# Reading the interface between a minibinder and a DUF3846 protein

The starting design is a 94-residue minibinder that lays its third and fourth helices, and the loop between them, against a DUF3846 domain-containing protein from Anaerotignum.

Target sequence: MKYEKCEKCGAHLDHGERCDCEKEKELEALLVPAKGKIQRIRIKDSLAEWQKAVGGYIETVTMAEGVVLICNKEGKLLDLPVNEHLCQINGDFLLAGVRGDGFVSLTRKQMEQLERLFA

Starting binder sequence: SRTVELFEELIRMAPGMAEEFEEVMRMAERFERFAARGSKSRGFQREEQRRLDKVEREILRAKRKMLNQSPQSEWEEIFNIFIEIMNRLEDAAN

Structure prediction before any mutation:
């Protein structure tokens, strides 16, 4: 079976698969930089945008009910700076909502709780 | 109380941090007793917020220390406990 790439974002597509990069769906998420303060961000929900945000391949870790941590899978290999908020993570990480097998926006209550936890 | 139970659960998961968690637990209990007085005066509410901020800073210090030494497989449980502790303290505040 022949695989194709999306002409817009470069994502690999199986035959007949439709790329999600043209969805105008942005999610409310949090950025926890390796050094500095947690920040609210809006990020387009596509693999390419998540990878850009962490600087490489992503790894996910379930963090709380309905919340996932997204970090650079190769952060130690790439010698990214240790995250001062969570030193087992190298580099920046993101926090997003999760429902089933997909990412969703964090709720306002979740964002406020997580901002306090990472203040 | 439920706050005590949550700190005791953290101690069971990280017994090497027992003394640190016991100290933060006592701070949380003192805050809860203060907040239970329930005055609506601005002076009371400012002092309540100051005490809450202090307790929360100590909780966050302990959270970072615990998570830095805990396996990722335990992170969800640990985060959920800290979220519940923070929520309870915020709810106790007026």
């Amino acid at each position: 079976m022949k695989y194709e790439k999306c002409e817009k974002c470069g994502a690999h597509l199986d035959h007949g698969e439709r790329c999600d990069c043209e969805k105008e769906k942005e999610l409310e998420a949090l950025l926890v930089p390796a050094k500095g303060k947690i920040q609210r961000i809006r990020i387009k929900d596509s693999l390419a945008e998540w990878q850009k945000a962490v600087g490489g391949y992503i790894e996910t870790v379930t963090m709380a009910e309905g919340v996932v941590l997204i970090c650079n899978k190769e952060g130690k290999l790439l010698d990214l700076p240790v995250n001062e908020h969570l030193c087992q993570i190298n580099g920046d990480f993101l926090l997003a909502g999760v429902r089933g097998d997909g990412f969703v926006s964090l709720t306002r209550k979740q964002m406020e709780q997580l901002e306090r936890l990472f203040a | 109380s439920r706050t005590v139970e949550l700190f005791e659960e953290l101690i069971r998961m990280a017994p090497g941090m027992a003394e640190e968690f016991e100290e933060v637990m006592r701070m949380a209990e003192r805050f809860e007793r203060f907040a239970a007085r329930g005055s609506k005066s601005r002076g009371f509410q400012r002092e309540e917020q100051r005490r809450l901020d202090k307790v929360e800073r100590e909780i966050l210090r302990a959270k970072r220390k615990m998570l830095n030494q805990s396996p990722q497989s335990e992170w969800e449980e640990i985060f959920n406990i800290f979220i519940e502790i923070m929520n309870r303290l915020e709810d106790a505040a007026n």

On the binder's helix 4, Trp75, Phe79 and Ile83 cover a hydrophobic surface running from the target's strand residues Val61 and Met63 to its helix residues Leu117 and Phe118. Helix 3 reaches the target's Arg116 and Leu117, and its loop at Cys87 and Gln88.

Every structure and binding effect described here is computed, not measured. Each design is made from, and compared with, the best one so far, called the template.

## L60A/I83F

Binder Leu60, on helix 3, rests against the target's Arg116 and Leu117, while Ile83, on helix 4, meets the same leucine. Would L60A/I83F be expected to bind less well than the starting design?

No, better binding is predicted, and this design becomes the template. Ala60 keeps only the Leu117 contact, but Phe83 reaches target Ala64 and Leu114 as well as Leu117. The ring may cover more hydrophobic surface, though neither edit can be credited alone.

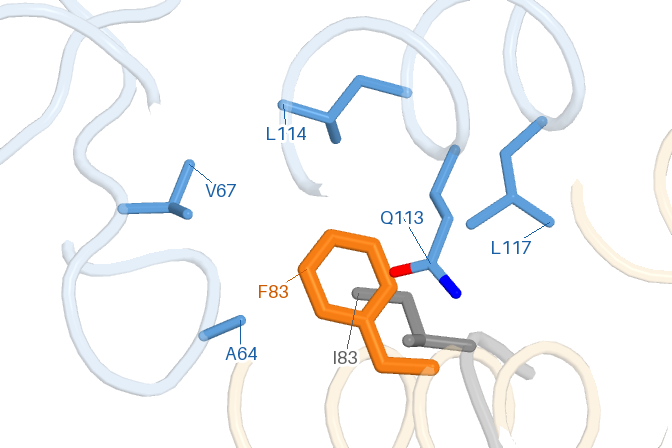
I83F near target Ala64, Leu114 and Leu117, with the old side chain gray, the new one orange and the target's residues blue. Only one of the repeated predictions is pictured each time, with dashes for its possible hydrogen bonds; the description keeps to bonds found in a majority of the models.

## K63A/E76N

On helix 3, Lys63 touches target Leu117 and hydrogen-bonds to its backbone. On helix 4, Glu76 lies along target Thr62, Met63 and Ala64. Is K63A/E76N favourable or unfavourable?

Neither; the prediction is neutral, and the template stays. Ala63 only grazes Leu117 and Asn76 loses Ala64. Binder Arg64 now bonds to the Leu117 backbone, which may compensate.

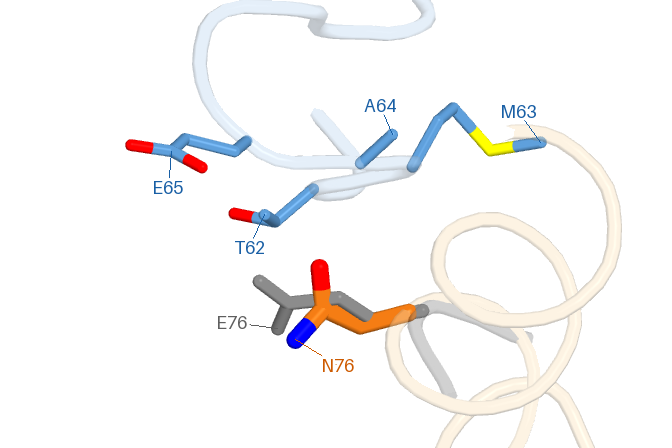
E76N beside target Thr62, Met63 and Ala64.

## F79A

Phe79, on the binder's helix 4, sits among the target's Met63, Leu117 and Phe118. Would you keep F79A or drop it?

Drop it; predicted binding suffers badly. Alanine retains only Met63, and is probably too short to fill the space between the target's strand and helix.

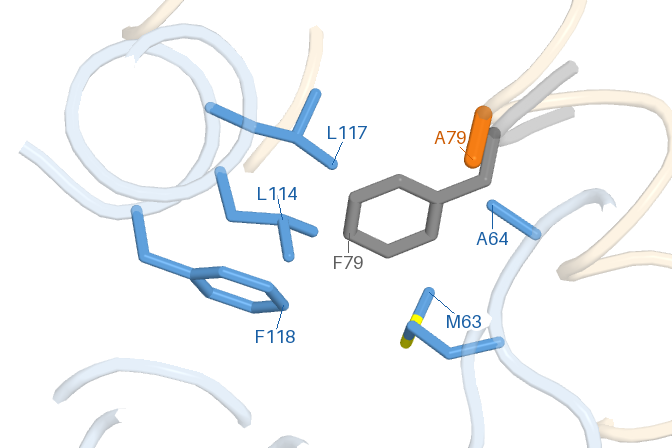
F79A among target Met63, Leu117 and Phe118.

## N68E

Near the end of helix 3, Asn68 touches target Cys87 and hydrogen-bonds to its backbone. Is the target expected to be bound less tightly after N68E?

Yes, far less tightly in the prediction, so Asn68 stays. Glutamate still touches Cys87 but loses the bond. Unlike asparagine, its charged side chain cannot donate a hydrogen bond, which likely makes it a poor partner for this backbone.

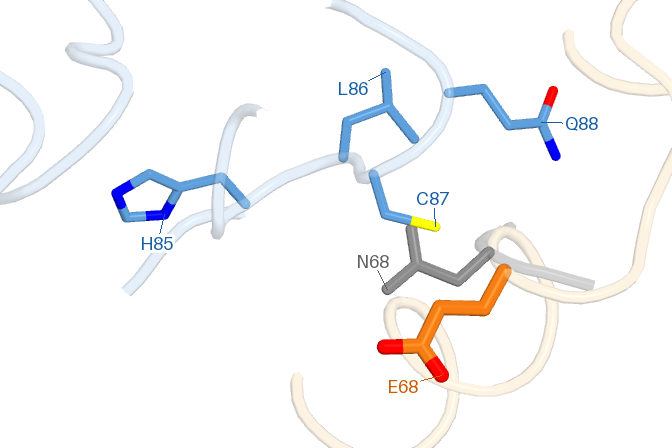
N68E beside the target's loop from His85 to Gln88.

## W75V

Trp75, early in helix 4, spans the target's Val61, Met63, Leu86, Gln88 and Ile89. Imagine a binder differing from the template only by W75V. How would its predicted affinity compare?

Its computed affinity is much lower, and the edit is set aside. Valine reaches only Gln88, and binder Asn68 loses its hold on target Cys87. The broad indole ring seems both to cover hydrophobic surface and to steady neighbouring contacts.

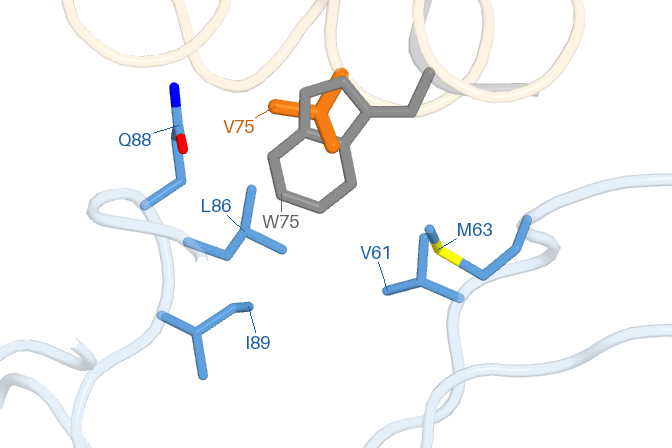
W75V with target Val61, Met63, Leu86, Gln88 and Ile89.

## M86W

Farther along helix 4, Met86 leans on target Arg116 and Leu117. What might M86W do to recognition of the target?

Predicted recognition suffers greatly, so methionine remains. Trp86 meets target Gln113 and Arg116 but not Leu117, which also loses contact with binder Ala60 and Phe82. The bulky ring may prop the surfaces apart.

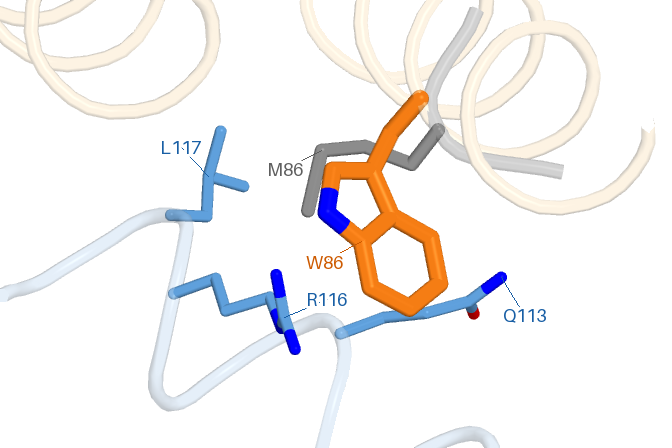
M86W beside target Gln113, Arg116 and Leu117.

## F79W

F79W enlarges the binder ring that touches target Met63, Leu117 and Phe118. Would one expect it to bind less well than the template?

Yes, much weaker binding is expected, and the edit is not kept. Tryptophan preserves those contacts and adds target Ala64 and Leu114, so contacts alone do not explain the result. Crowding is one possibility.

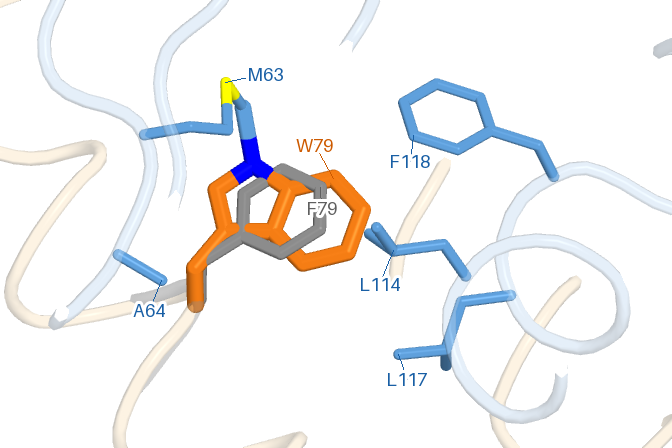
F79W among target Met63, Ala64, Leu114, Leu117 and Phe118.

## K63V

Binder Lys63 lies against target Leu117 and bonds to its backbone. Is K63V, which substitutes a short, branched hydrophobic side chain, favourable or unfavourable?

It is predicted to be favourable, and gives the new template. Valine keeps the Leu117 contact without the bond. Binder Asp53 gains a salt bridge to target Arg116, which the like-charged binder Arg57 also approaches, while Ala60, Phe83 and Met86 slip off Leu117. Valine may suit its leucine neighbour by offering more surface than alanine without lysine's charge, though the wider rearrangement could also matter.

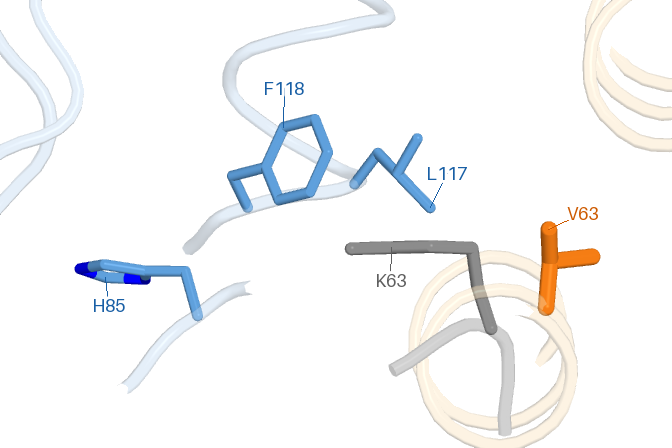
K63V near target His85, Leu117 and Phe118.

## D53E

Asp53, on helix 3, now has a salt bridge and a backbone hydrogen bond with target Arg116. Would you keep D53E or drop it?

Either way; predicted binding hardly shifts, and the template is unchanged. The longer glutamate makes only glancing contact with Arg116, suggesting that the bridge contributes little.

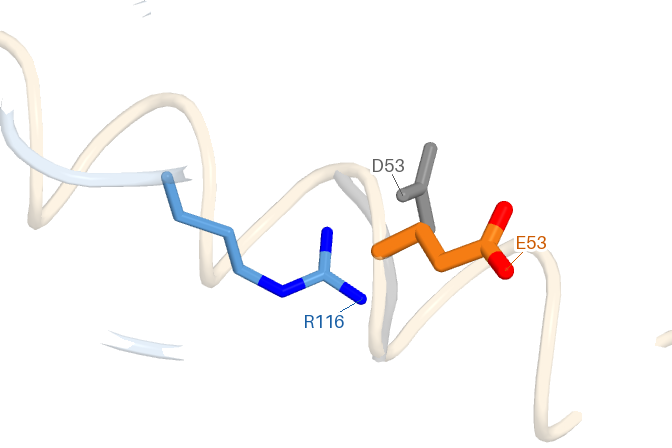
D53E beside target Arg116.

## P71T

Pro71, in the loop between binder helices 3 and 4, just brushes target Gln88. Will P71T loosen the binder's predicted hold?

No, the modelled hold is about equally tight, and proline stays. Thr71 has no lasting target contact, although binder Leu67 gains a backbone hydrogen bond to Gln88. This side chain appears peripheral.

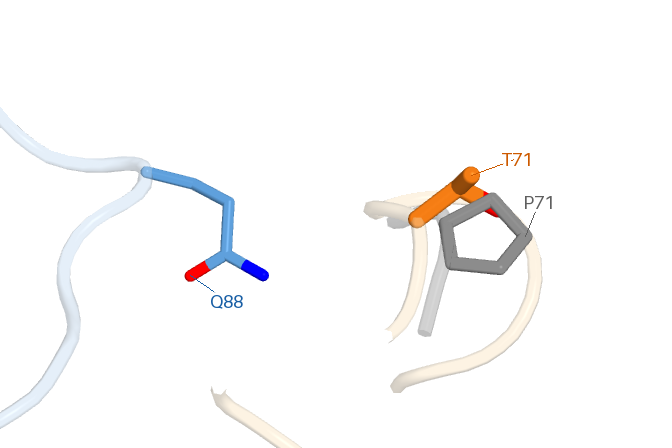
P71T near target Gln88.

## N68Y/F82S

In the current template, Asn68 bonds to the backbone of target His85 and Cys87 and touches Leu86. Phe82, on helix 4, meets target Gln113 and Leu117. With N68Y/F82S as the only difference, how does computed affinity compare?

Predicted affinity is far lower, and neither edit is retained. Tyr68 lies against target Glu84, His85 and Cys87, but hydrogen-bonds only from backbone to backbone, with Cys87. Ser82 makes no stable contact. Losing either the amide or the phenyl ring could be responsible.

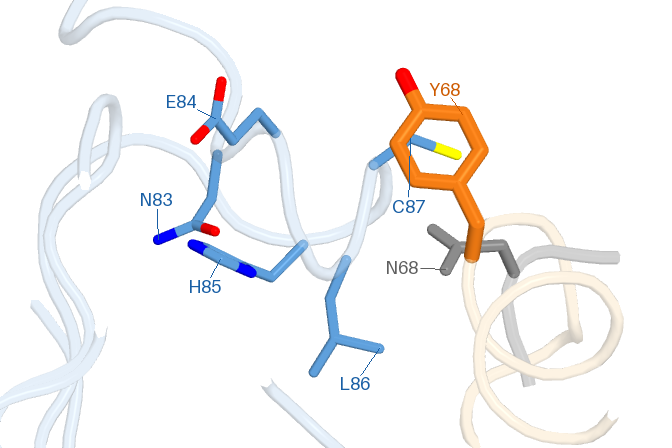
N68Y beside the target's Asn83 to Cys87.

## D53K

D53K reverses the charge of the binder aspartate paired with target Arg116. How does that affect recognition?

Computed recognition looks essentially the same, so the template stands. Lys53 scarcely reaches Arg116, and its flexibility may let it avoid repulsion. As with D53E, the salt bridge seems dispensable.

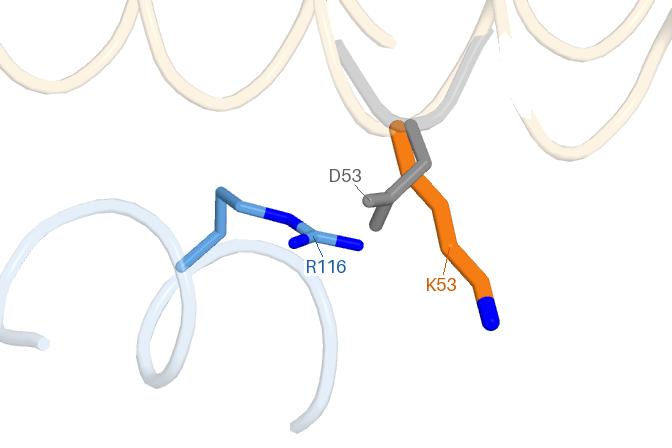
D53K near target Arg116.

## N68V/N87Q

Binder Asn68 bonds to the target backbone at His85 and Cys87, while Asn87, on helix 4, bonds to target Gln113. Would poorer binding be expected from N68V/N87Q?

Yes, weaker binding is predicted, and both asparagines stay. Val68 makes only a backbone hydrogen bond to target Gln88, and Gln87 switches to target Lys109. The edits are not separated, but the result fits a preference for an amide at position 68.

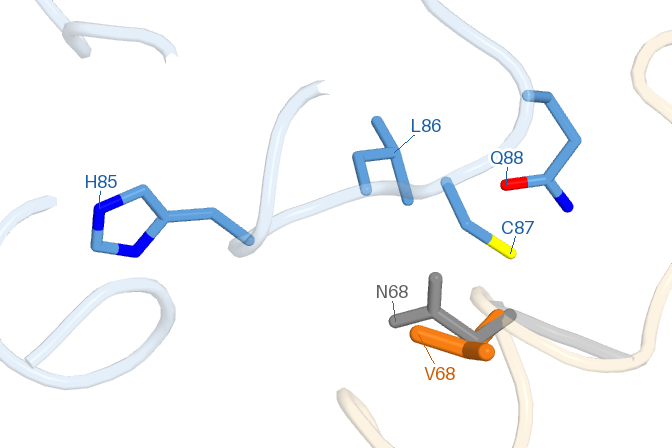
N68V with target His85, Leu86, Cys87 and Gln88.

## F79M

Binder Phe79 now touches target Met63, Ala64, Leu117 and Phe118. Is the target expected to be held less tightly after F79M?

No, more tightly according to the prediction, and this design becomes the template. Methionine keeps all but Phe118, so added contacts do not explain the gain. Longer than alanine and slimmer than either ring, its flexible chain may fill the space with less strain.

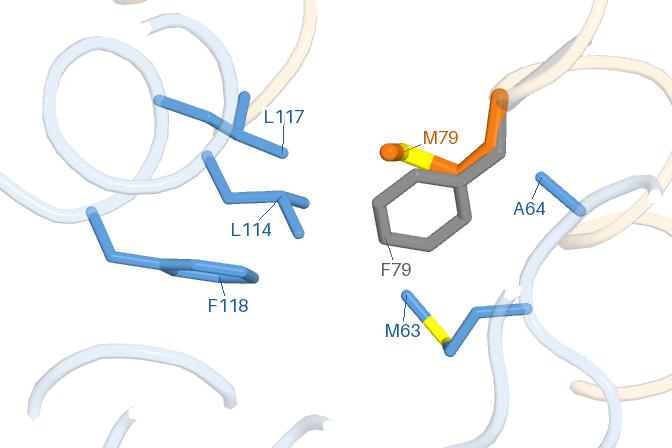
F79M among target Met63, Ala64, Leu117 and Phe118.

## E56V

Glu56, on helix 3, lies against target Arg116 and forms a salt bridge with it. Picture the template with E56V alone. How would its predicted affinity compare?

Modelled affinity is roughly unchanged, and glutamate stays. Valine still touches Arg116, while binder Ala60 and Arg64 settle against target Leu117. Either those contacts compensate or the bridge is worth little.

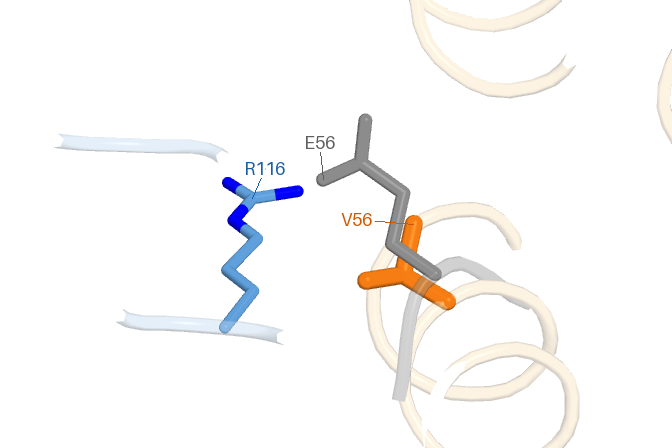
E56V beside target Arg116.

## R64M/F83V

Arg64, on helix 3, bonds to the backbone of target Leu117, and binder Phe83 covers target Ala64, Val67, Gln113 and Leu114. What does R64M/F83V mean for recognition?

It looks much the same in the prediction, so the template is retained. Val83 only skims Gln113, whereas Met64 nestles against target His85, Leu86, Leu117 and Phe118. A gain at one site may offset a loss at the other.

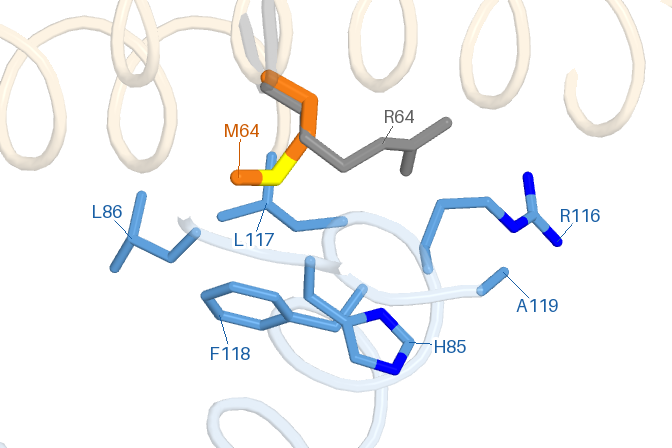
R64M near target His85, Leu86, Leu117 and Phe118.

## M86W/N87W

Binder Met86 touches target Gln113 and Arg116, and its neighbour Asn87 hydrogen-bonds to Gln113. Would you keep M86W/N87W or drop it?

Drop it; predicted binding suffers. Trp86 keeps the same partners, but Trp87 loses the hydrogen bond, and binder Glu56 parts from Arg116. As with M86W alone, large rings may fit poorly against this target helix, though each edit's share is unknown.

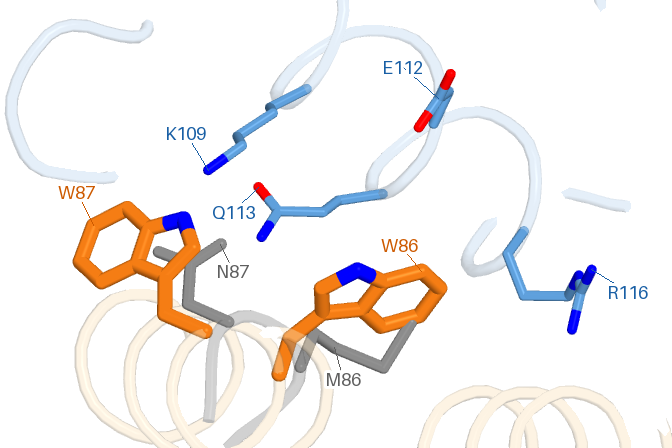
M86W/N87W beside target Lys109, Glu112, Gln113 and Arg116.

## The resulting design and what the target wants

The best design overall carries L60A/K63V/F79M/I83F. It is predicted to bind far better than the start, and its interface is modelled with confidence.

Final binder sequence: SRTVELFEELIRMAPGMAEEFEEVMRMAERFERFAARGSKSRGFQREEQRRLDKVEREIARAVRKMLNQSPQSEWEEIMNIFFEIMNRLEDAAN

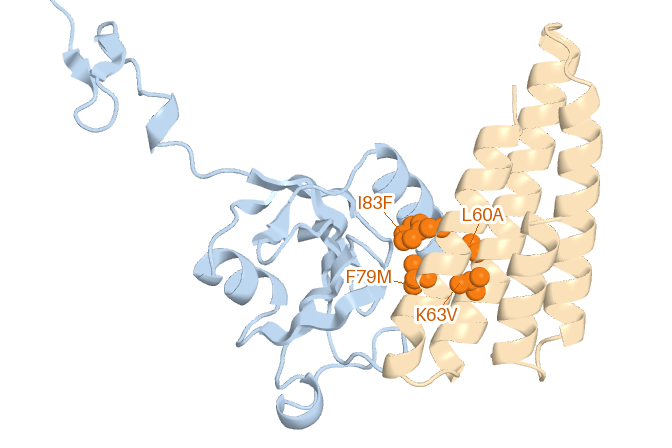
The whole final complex, with the target pale blue, the binder pale orange and the side chains that differ from the start as orange spheres.

The predictions favour a hydrophobic face with carefully sized side chains. On the binder's helix 4, that means a broad tryptophan at 75, over target Val61, Met63, Leu86 and Ile89, and a flexible methionine at 79, between target Met63 and Leu117. On helix 3, they favour valine at 63 beside Leu117, and asparagine at 68 to hydrogen-bond with the backbone of the target's loop. Phe83 and Ala60 are supported only as a pair.

The binder's salt bridges to target Arg116 appear individually optional, as does its proline at 71. The changes to avoid, by these predictions, are shrinking position 75 to valine, putting a very small or very large side chain at 79, giving up the amide at 68, and placing tryptophan at 86.